The target is RNA 2',3'-cyclic phosphodiesterase from a Poribacteria bacterium. The site spans strands, loops and part of a helix, mixing exposed hydrophobic side chains with many arginines.

Target sequence: MATAKGESIRCFVAIEIPKAIQALFKPVQTHLQSLGKSREPDHRDDVISPIRKASWTKPGNFHLTLKFLGDVHSEAVGAVSEAVQNIAATQAPFSIQFGGIGAFPTLARPRVIWIGVKHGAAIVSHLAKAVNLELKPLGFPTDNRFHPHLTLGRLRSPVNLQPLKNVLRKYDTIDEATVSVNEITVMQSQLHPNGAIYTPLSVCRFSTRGRG

Starting minibinder, 94 residues: GWDNLDPDKPYRLYKVMLIGQDVLKEYLREKGIDLKVDEDGKESDELAEEILARVVLRFMDRYYSGKIKVDSDEEIEEALYELIPEVREEIARE

The two are predicted to dock like this:
């Protein structure tokens, strides 16, 4: 079955987030949804807002992407996994803390709403650079640009969040959203009618020898 | 829409936005506008953010609809750079 030369697997390299920590992001999504309520009381159909109609990340799907690989030939997945394992073998465990709500491209014209990394961003960025360098010989383009983030939702219609900037500062730090990072994972992404399904292909554990 | 993953479109919003930040910085530097010197002025920051957002979103719409075809980061940089003066004129007319 997987012997066909044209078969490809959509892959990315990520830090997986424990379920207990992912549960902390649902109230953030709910609060953001409440902020999008319409201010026009005479139009019942207008109480639904672009924020409430957004595609919000499903429970269990929160993650921090280090590198998107796109379509990877099935016969190349083993080499990708080995390269990522080589990176993991040189990394000591470390902690990150999530905090700071932002948007791509900007809060004034958001398409993706995300939460950033308050502590540990430099280490995550170092890992992303290491992944880029290690995968270069395998034919994946190197990209030195990286901004660590966890996607909360994707907007489908125009809205300007800039007036809510001060309200969003409530999430500059999210209490207890601290993750001990002990591994990085090569993930498969599959599109399904009920949203993306992410499947680990290789869990690449860090070394306990060094310091993070 | 382009807000969904498309296996035939490797350049997603995240990547294009990051390229656009670099392209806008270079454009402003070439025109003698230094964002670091103007960081105390909120109007300068807000203008730069508005330019960035419009340029990136316009590129994404054209890219995903097939009106622009790009095969490298350099081609994306060129396309974004060419959009900046167009967007600046639009903002100036408002």
């Amino acid at each position: 079955m997987a012997t066909a030369k044209g078969e490809s697997i959509r892959c990315f390299v990520a830090i997986e987030i424990p379920k207990a920590i992912q549960a902390l992001f649902k109230p953030v999504q709910t609060h953001l949804q409440s902020l999008g309520k319409s201010r026009e009381p005479d139009h019942r159909d207008d109480v639904i807002s672009p924020i409430r109609k957004a595609s919000w990340t499903k429970p269990g799907n929160f993650h921090l992407t280090l590198k998107f690989l796109g379509d990877v030939h099935s016969e190349a997945v083993g080499a990708v996994s080995e390269a990522v394992q080589n990176i993991a073998a040189t990394q000591a465990p470390f902690s990150i803390q999530f905090g700071g709500i932002g948007a791509f491209p900007t809060l004034a014209r958001p398409r993706v709403i995300w939460i950033g990394v308050k502590h540990g961003a430099a280490i995550v960025s170092h890992l992303a650079k290491a992944v880029n360098l290690e995968l270069k010989p395998l034919g994946f383009p190197t990209d030195n640009r990286f901004h660590p983030h966890l996607t909360l939702g994707r907007l489908r219609s125009p809205v300007n969040l800039q007036p809510l900037k001060n309200v969003l500062r409530k999430y500059d730090t999210i209490d207890e959203a601290t993750v001990s990072v002990n591994e990085i994972t090569v993930m498969q992404s599959q599109l399904h009618p009920n949203g993306a399904i992410y499947t680990p292909l290789s869990v690449c554990r860090f070394s306990t020898r060094g310091r993070g | 829409g382009w807000d969904n993953l498309d296996p035939d479109k490797p350049y997603r919003l995240y990547k294009v936005m990051l390229i656009g930040q670099d392209v806008l910085k270079e454009y402003l530097r070439e025109k003698g506008i230094d964002l670091k010197v103007d960081e105390d002025g909120k109007e300068s920051d807000e203008l730069a953010e508005e330019i960035l957002a419009r340029v990136v979103l316009r590129f994404m719409d054209r890219y995903y609809s097939g009106k622009i075809k790009v095969d490298s980061d350099e081609e994306i940089e060129e396309a974004l750079y060419e959009l900046i003066p167009e967007v600046r004129e639009e903002i100036a007319r408002e």

All structures and binding effects here are computed, not measured. Mutated residues belong to the binder, and the partners they contact belong to the target.

## Design 1

Problem: Ala53 rests against Pro105 and Arg109, while Arg54 lies against the similarly charged Arg109. What does A53R+R54A do?

Solution: Predicted binding is far weaker, and no reliable pose emerges. Arginine may be too bulky for position 53, though neither mutation is tested alone.

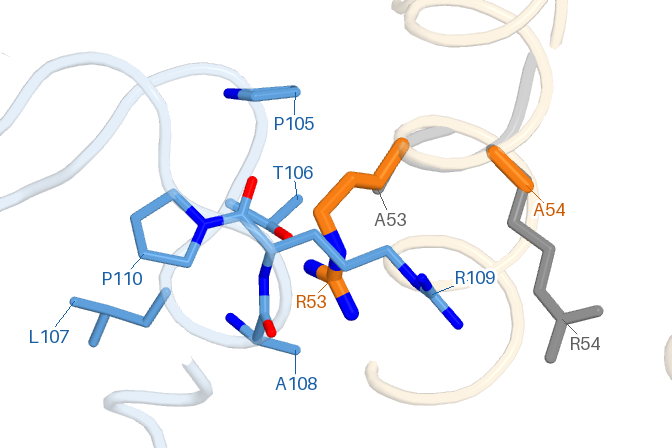
A53R+R54A is overlaid on the earlier pose near Pro105 and Arg109, with old side chains gray, new ones orange and target residues blue. Throughout, dashed lines are the polar contacts of just the one model drawn; only those that persist from model to model count as bonds in the text.

## Design 2

Problem: Pro7 grazes Arg10 and Asp71, and Asp8 has no steady partner. How does P7D+D8E fare?

Solution: The pair is computed to be highly favorable and becomes the working design. The pose shifts, and Asp7 meets Phe68, forms a salt bridge with Arg154 and hydrogen-bonds to Ser189. Glu8 only brushes Arg10. Added negative charge probably suits this basic patch.

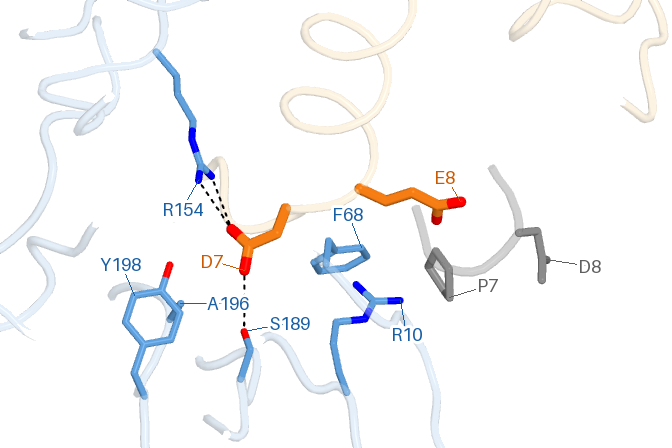
P7D+D8E appears near target Arg10, Phe68 and Arg154, with the old binder overlaid on the new pose.

## Design 3

Problem: Trp2 now lacks a steady contact, while Tyr11 touches Phe68 and hydrogen-bonds to Asp143. What follows from W2N+Y11M?

Solution: Predicted binding is much weaker, with no dependable pose. Removing two aromatic side chains may cost packing, but their separate roles are unresolved.

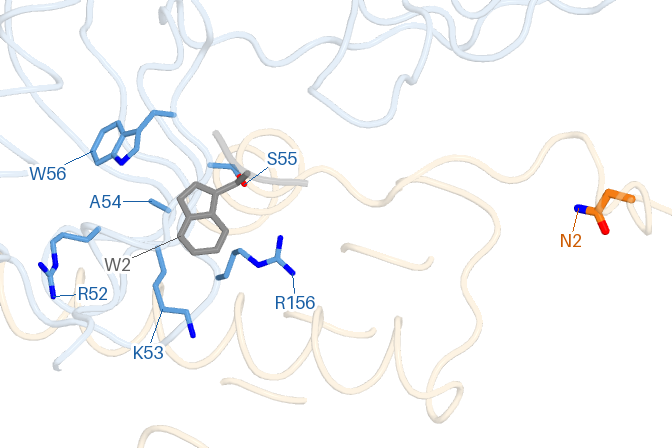
W2N is overlaid on the earlier pose near target Trp56 and Arg156.

## Design 4

Problem: Asp6 pairs with Arg10. Tyr14 contacts Phe104, His147 and His149, hydrogen-bonding to the His147 backbone. What about D6T+Y14F?

Solution: This is computed to be strongly unfavorable. Thr6 trades the salt bridge for a backbone hydrogen bond with Arg154, and Phe14 contacts Phe104, Phe146 and His147 without a hydrogen bond. The polar losses may contribute, but neither is shown to be decisive.

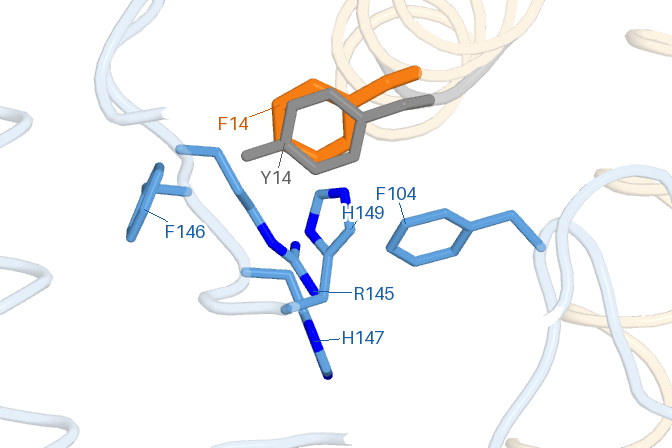
Y14F is shown with target Phe104, His147 and His149.

## Design 5

Problem: Trp2 has no lasting partner, and Pro10 lies against Arg154. How does W2Y+P10E compare?

Solution: Predicted binding is stronger, and both mutations carry forward. Tyr2 engages Arg111 through packing and a backbone hydrogen bond. Glu10 touches Val112, hydrogen-bonds to Thr151 and pairs with Arg154, plausibly satisfying polar groups that proline cannot.

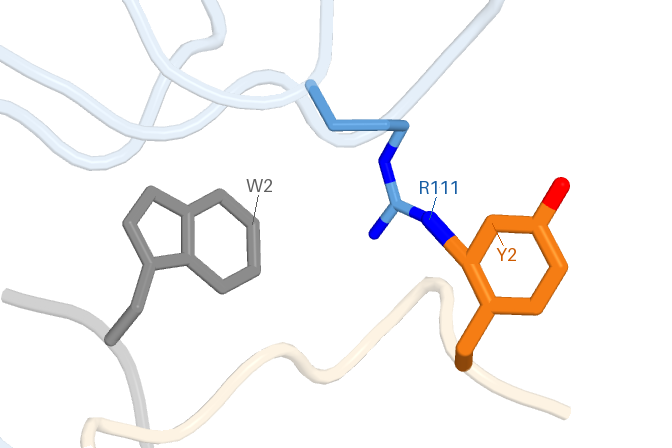
W2Y appears beside target Arg111, with the old binder overlaid on the new pose.

## Design 6

Problem: Leu18 nestles against Arg145, Phe146 and His147, and Ala53 against Pro105 and Arg109. What does L18R+A53L do?

Solution: Predicted binding is far weaker. Arg18 loses Phe146, while Leu53 keeps both neighbors. Repulsion from target Arg145 or crowding at binder position 53 could be responsible.

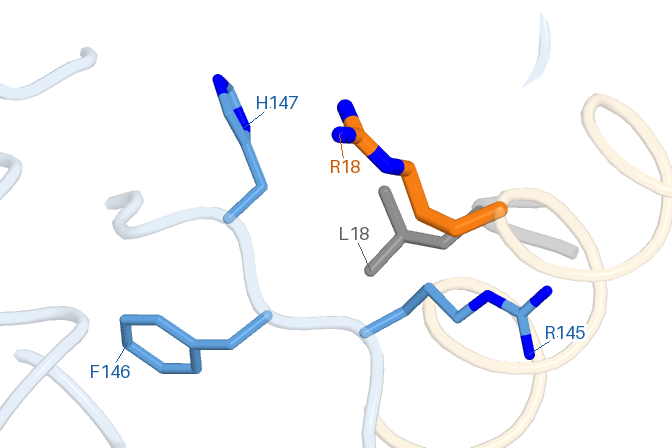
L18R is shown with target Arg145, Phe146 and His147.

## Design 7

Problem: Asp7 contacts Arg10, Phe68 and Ser189, and Met17 covers Phe104 and Pro105. How does D7E+M17H fare?

Solution: Predicted binding is about the same, so the working design stays. Glu7 hydrogen-bonds to Ser189 and Tyr198. His17 keeps both neighbors and bonds to the Pro105 backbone. Gains may offset losses.

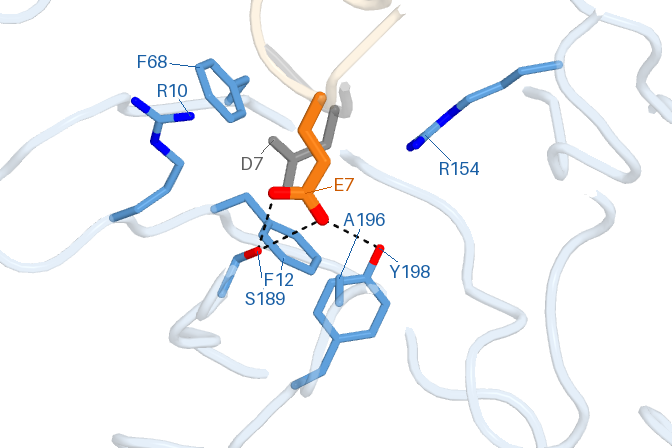
D7E is shown with target Arg10, Ser189 and Tyr198.

## Design 8

Problem: Asp6 contacts Arg10 and Leu191, Lys15 touches Asp143, and Leu18 spans Arg145 to His147. What follows from D6M+K15I+L18K?

Solution: The set is computed to be unfavorable. Met6 merely skims Leu191, Ile15 retains Asp143, and Lys18 loses Phe146. Making the binder more positive plausibly suits this arginine-rich surface poorly.

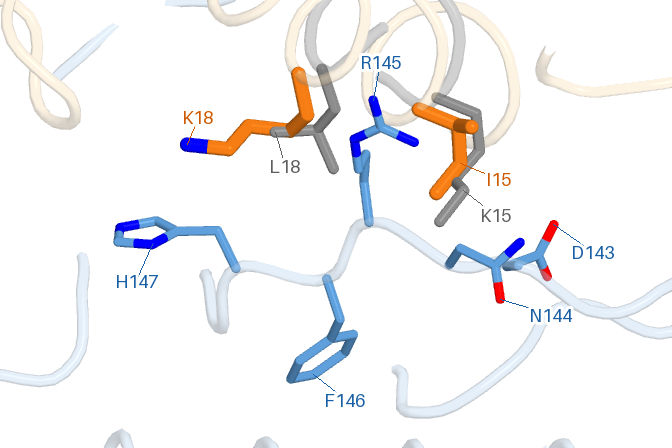
K15I+L18K is shown with target Asp143, Arg145 and Phe146.

## Design 9

Problem: Glu8 contacts Arg10 and Phe68, Glu49 engages Thr106, Gln162 and Lys165, and Arg54 adjoins Arg109. What about E8D+E49Q+R54Y?

Solution: The computed effect is neutral. Asp8 keeps both partners, Gln49 loses the Lys165 salt bridge, and Tyr54 meets Arg109 without charge repulsion. The last two changes may cancel.

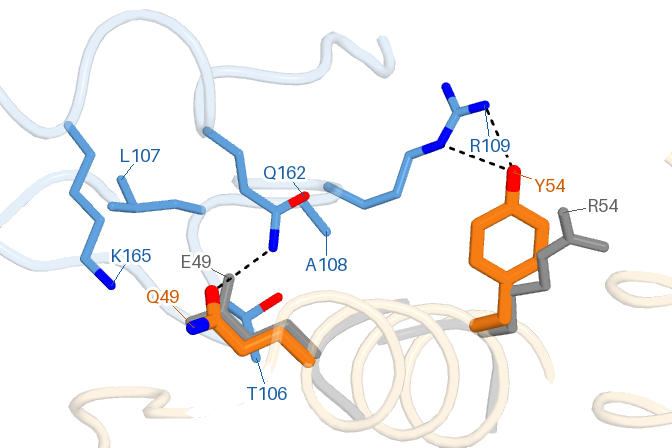
E49Q+R54Y is shown with target Arg109, Gln162 and Lys165.

## Design 10

Problem: Asp3 grazes Arg111 and Arg156, Tyr11 contacts Thr65, Lys67, Phe68 and Asp143, and Gly20 has no steady partner. How does D3L+Y11Q+G20A compare?

Solution: Predicted binding hardly moves. Gln11 retains only Phe68, and Ala20 remains unengaged. A new backbone hydrogen bond from Leu3 to Arg111 may compensate.

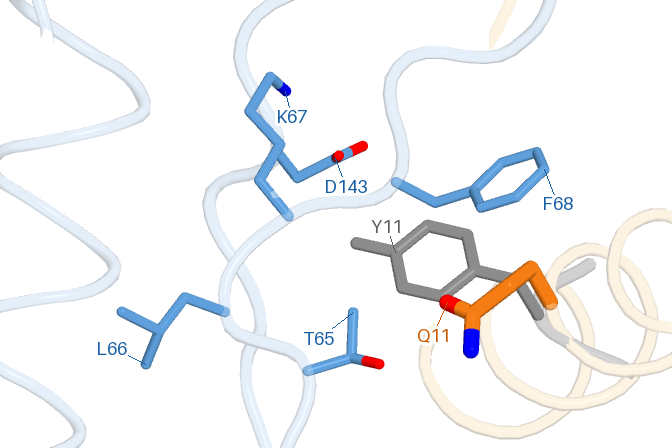
Y11Q is shown with target Thr65, Phe68 and Asp143.

## Design 11

Problem: Glu10 contacts Val112, Thr151 and Arg154, and Asp22 pairs with Arg145. What does E10Q+D22S do?

Solution: Predicted binding holds steady. Gln10 and Ser22 keep those partners, replacing salt bridges with hydrogen bonds. Neutral polar groups apparently suffice here.

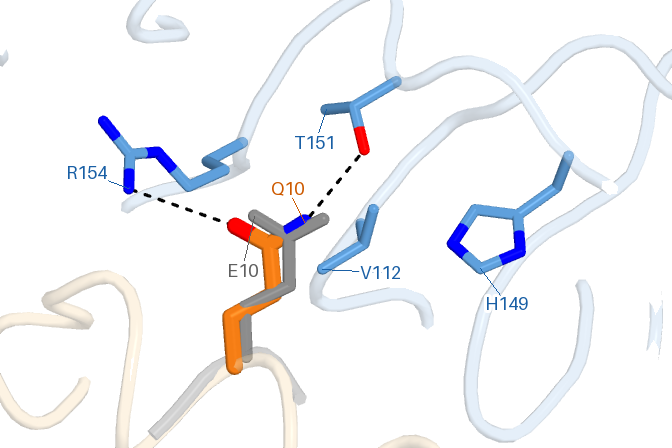
E10Q is shown with target Val112, Thr151 and Arg154.

## Design 12

Problem: Glu8 meets Arg10 and Phe68, while Glu50 touches Ala108 and pairs with Arg109. How does E8D+E50V fare?

Solution: The pair is computed to be neutral. Asp8 preserves its contacts and Val50 keeps only Ala108, suggesting that the Arg109 salt bridge is dispensable.

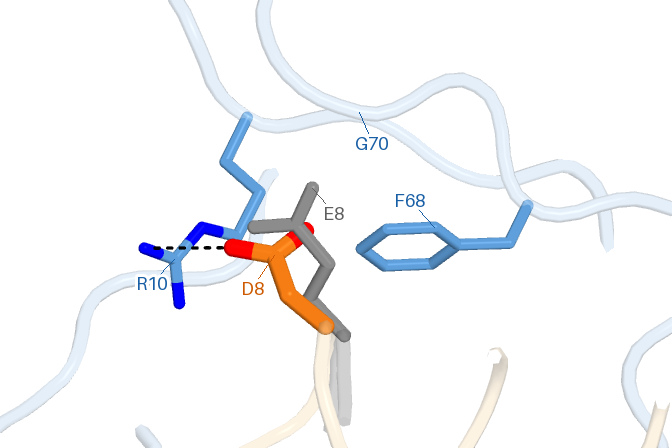
E8D is shown with target Arg10 and Phe68.

## Design 13

Problem: Asp7 engages Arg10, Phe68 and Ser189, and Lys15 leans on Asp143. What follows from D7W+K15N?

Solution: Little changes in predicted binding. Trp7 spreads across Arg10, Cys11, Phe12, Phe68 and Ser189, while Asn15 loses contact. Broader packing may replace the polar bonds.

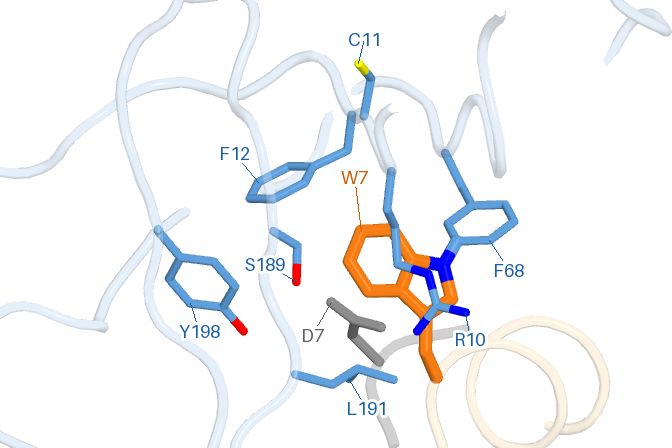
D7W is shown with target Arg10, Phe12 and Phe68.

## Design 14

Problem: Asp3 skims Arg111 and Arg156, Leu5 contacts Arg111 and Arg154, and Tyr14 meets Phe104, His147 and His149. What about D3E+L5D+Y14S?

Solution: Predicted binding stays level. Glu3 is unengaged, Asp5 touches Leu191 and pairs with Arg10, and Ser14 retains only Phe104. The tyrosine seems replaceable, although the new salt bridge could mask a cost.

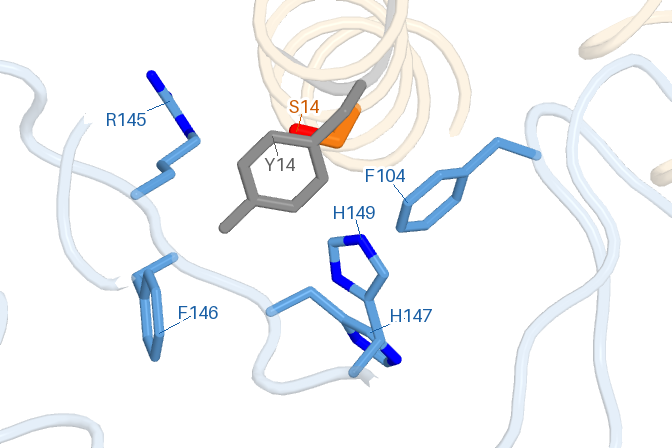
Y14S is shown with target Phe104, His147 and His149.

## Design 15

Problem: Tyr2 holds Arg111; Tyr11 contacts Thr65, Lys67, Phe68 and Asp143; Glu49 meets Thr106, Gln162 and Lys165. How does Y2W+Y11H+E49H compare?

Solution: The computed result is essentially unchanged. Trp2 preserves the Arg111 contacts, while His11 keeps only Phe68 and His49 only Thr106. The retained packing may matter more than the lost polar bonds.

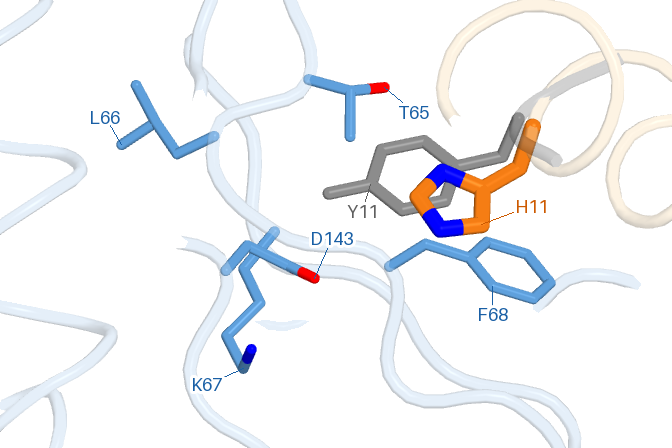
Y11H is shown with target Lys67, Phe68 and Asp143.

## Design 16

Problem: Asp7 contacts Arg10, Phe68 and Ser189, and Ala53 abuts Pro105 and Arg109. What does D7T+A53G do?

Solution: Predicted binding is comparable. Thr7 keeps Phe68 and the Ser189 hydrogen bond, while Gly53 only brushes the target loop. Position 53 seems to tolerate shrinking better than growing.

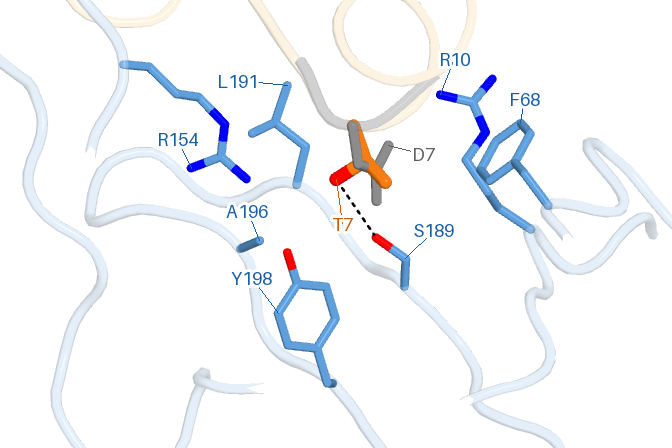
D7T is shown with target Arg10, Phe68 and Ser189.

## Design 17

Problem: Tyr2 holds Arg111, Tyr14 contacts Phe104, His147 and His149, and Asp38 lacks a steady partner. How does Y2W+Y14V+D38P fare?

Solution: Predicted binding is stronger, making this the working design. Trp2 keeps Arg111, Val14 touches only Phe104, and Pro38 reaches Thr106. Binder Asp7 switches its salt bridge from Arg10 to Arg154. Proline may steady its loop, but no single mutation can take the credit.

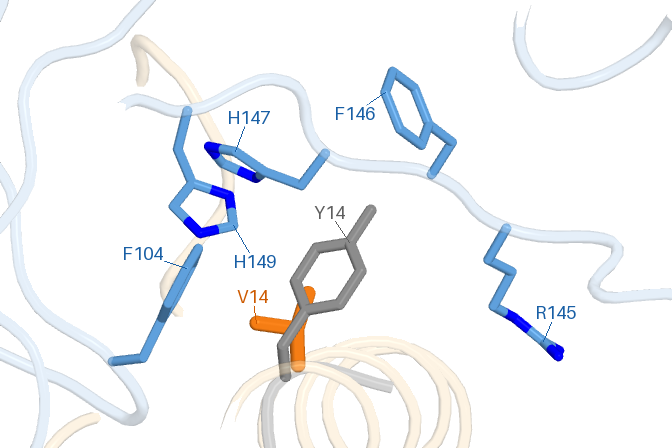
Y14V is shown with target Phe104, His147 and His149.

## What the target wants

Design 17 is the best overall, with far stronger predicted binding than the start and a confidently modelled interface. It carries P7D+D8E+P10E+Y14V+D38P, with position 2 back to tryptophan.

Final sequence: GWDNLDDEKEYRLVKVMLIGQDVLKEYLREKGIDLKVPEDGKESDELAEEILARVVLRFMDRYYSGKIKVDSDEEIEEALYELIPEVREEIARE

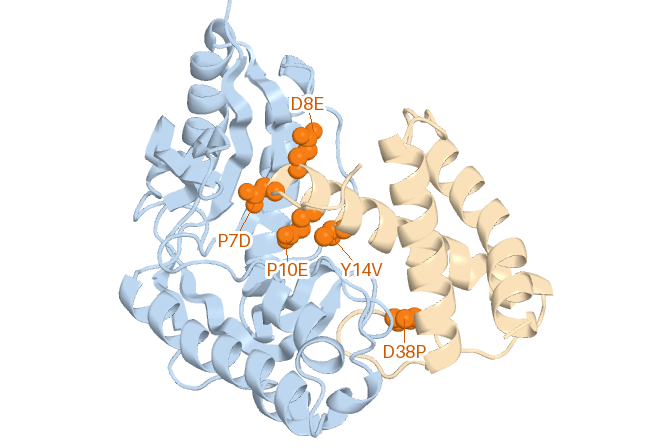
The final complex shows the target in pale blue and the binder in pale orange, with side chains that differ from the start as orange spheres.

The predictions favor an acidic start to the binder's first helix, with Asp7, Glu8 and Glu10 facing target Arg10 and Arg154, although positions 7 and 10 also accept neutral residues that maintain contact. Further along, they favor hydrophobic packing: binder Leu13, Val14 and Met17 on the target's Phe104 and Pro105 patch, and Leu18 on Phe146. Binder Asp22, Asp73 and Glu77 pair with target Arg145.

Elsewhere on the binder, they favor an aromatic residue at position 2 beside target Arg111 and a small one at 53 beside Arg109, with Pro38 on Thr106. Binder positions 11, 49 and 50 appear tolerant.

The predictions discourage positive charge at binder position 18, bulk at 53, replacing Asp6, and the combinations W2N+Y11M and D6T+Y14F. Each warning rests on mutations made together, so individual blame remains an inference.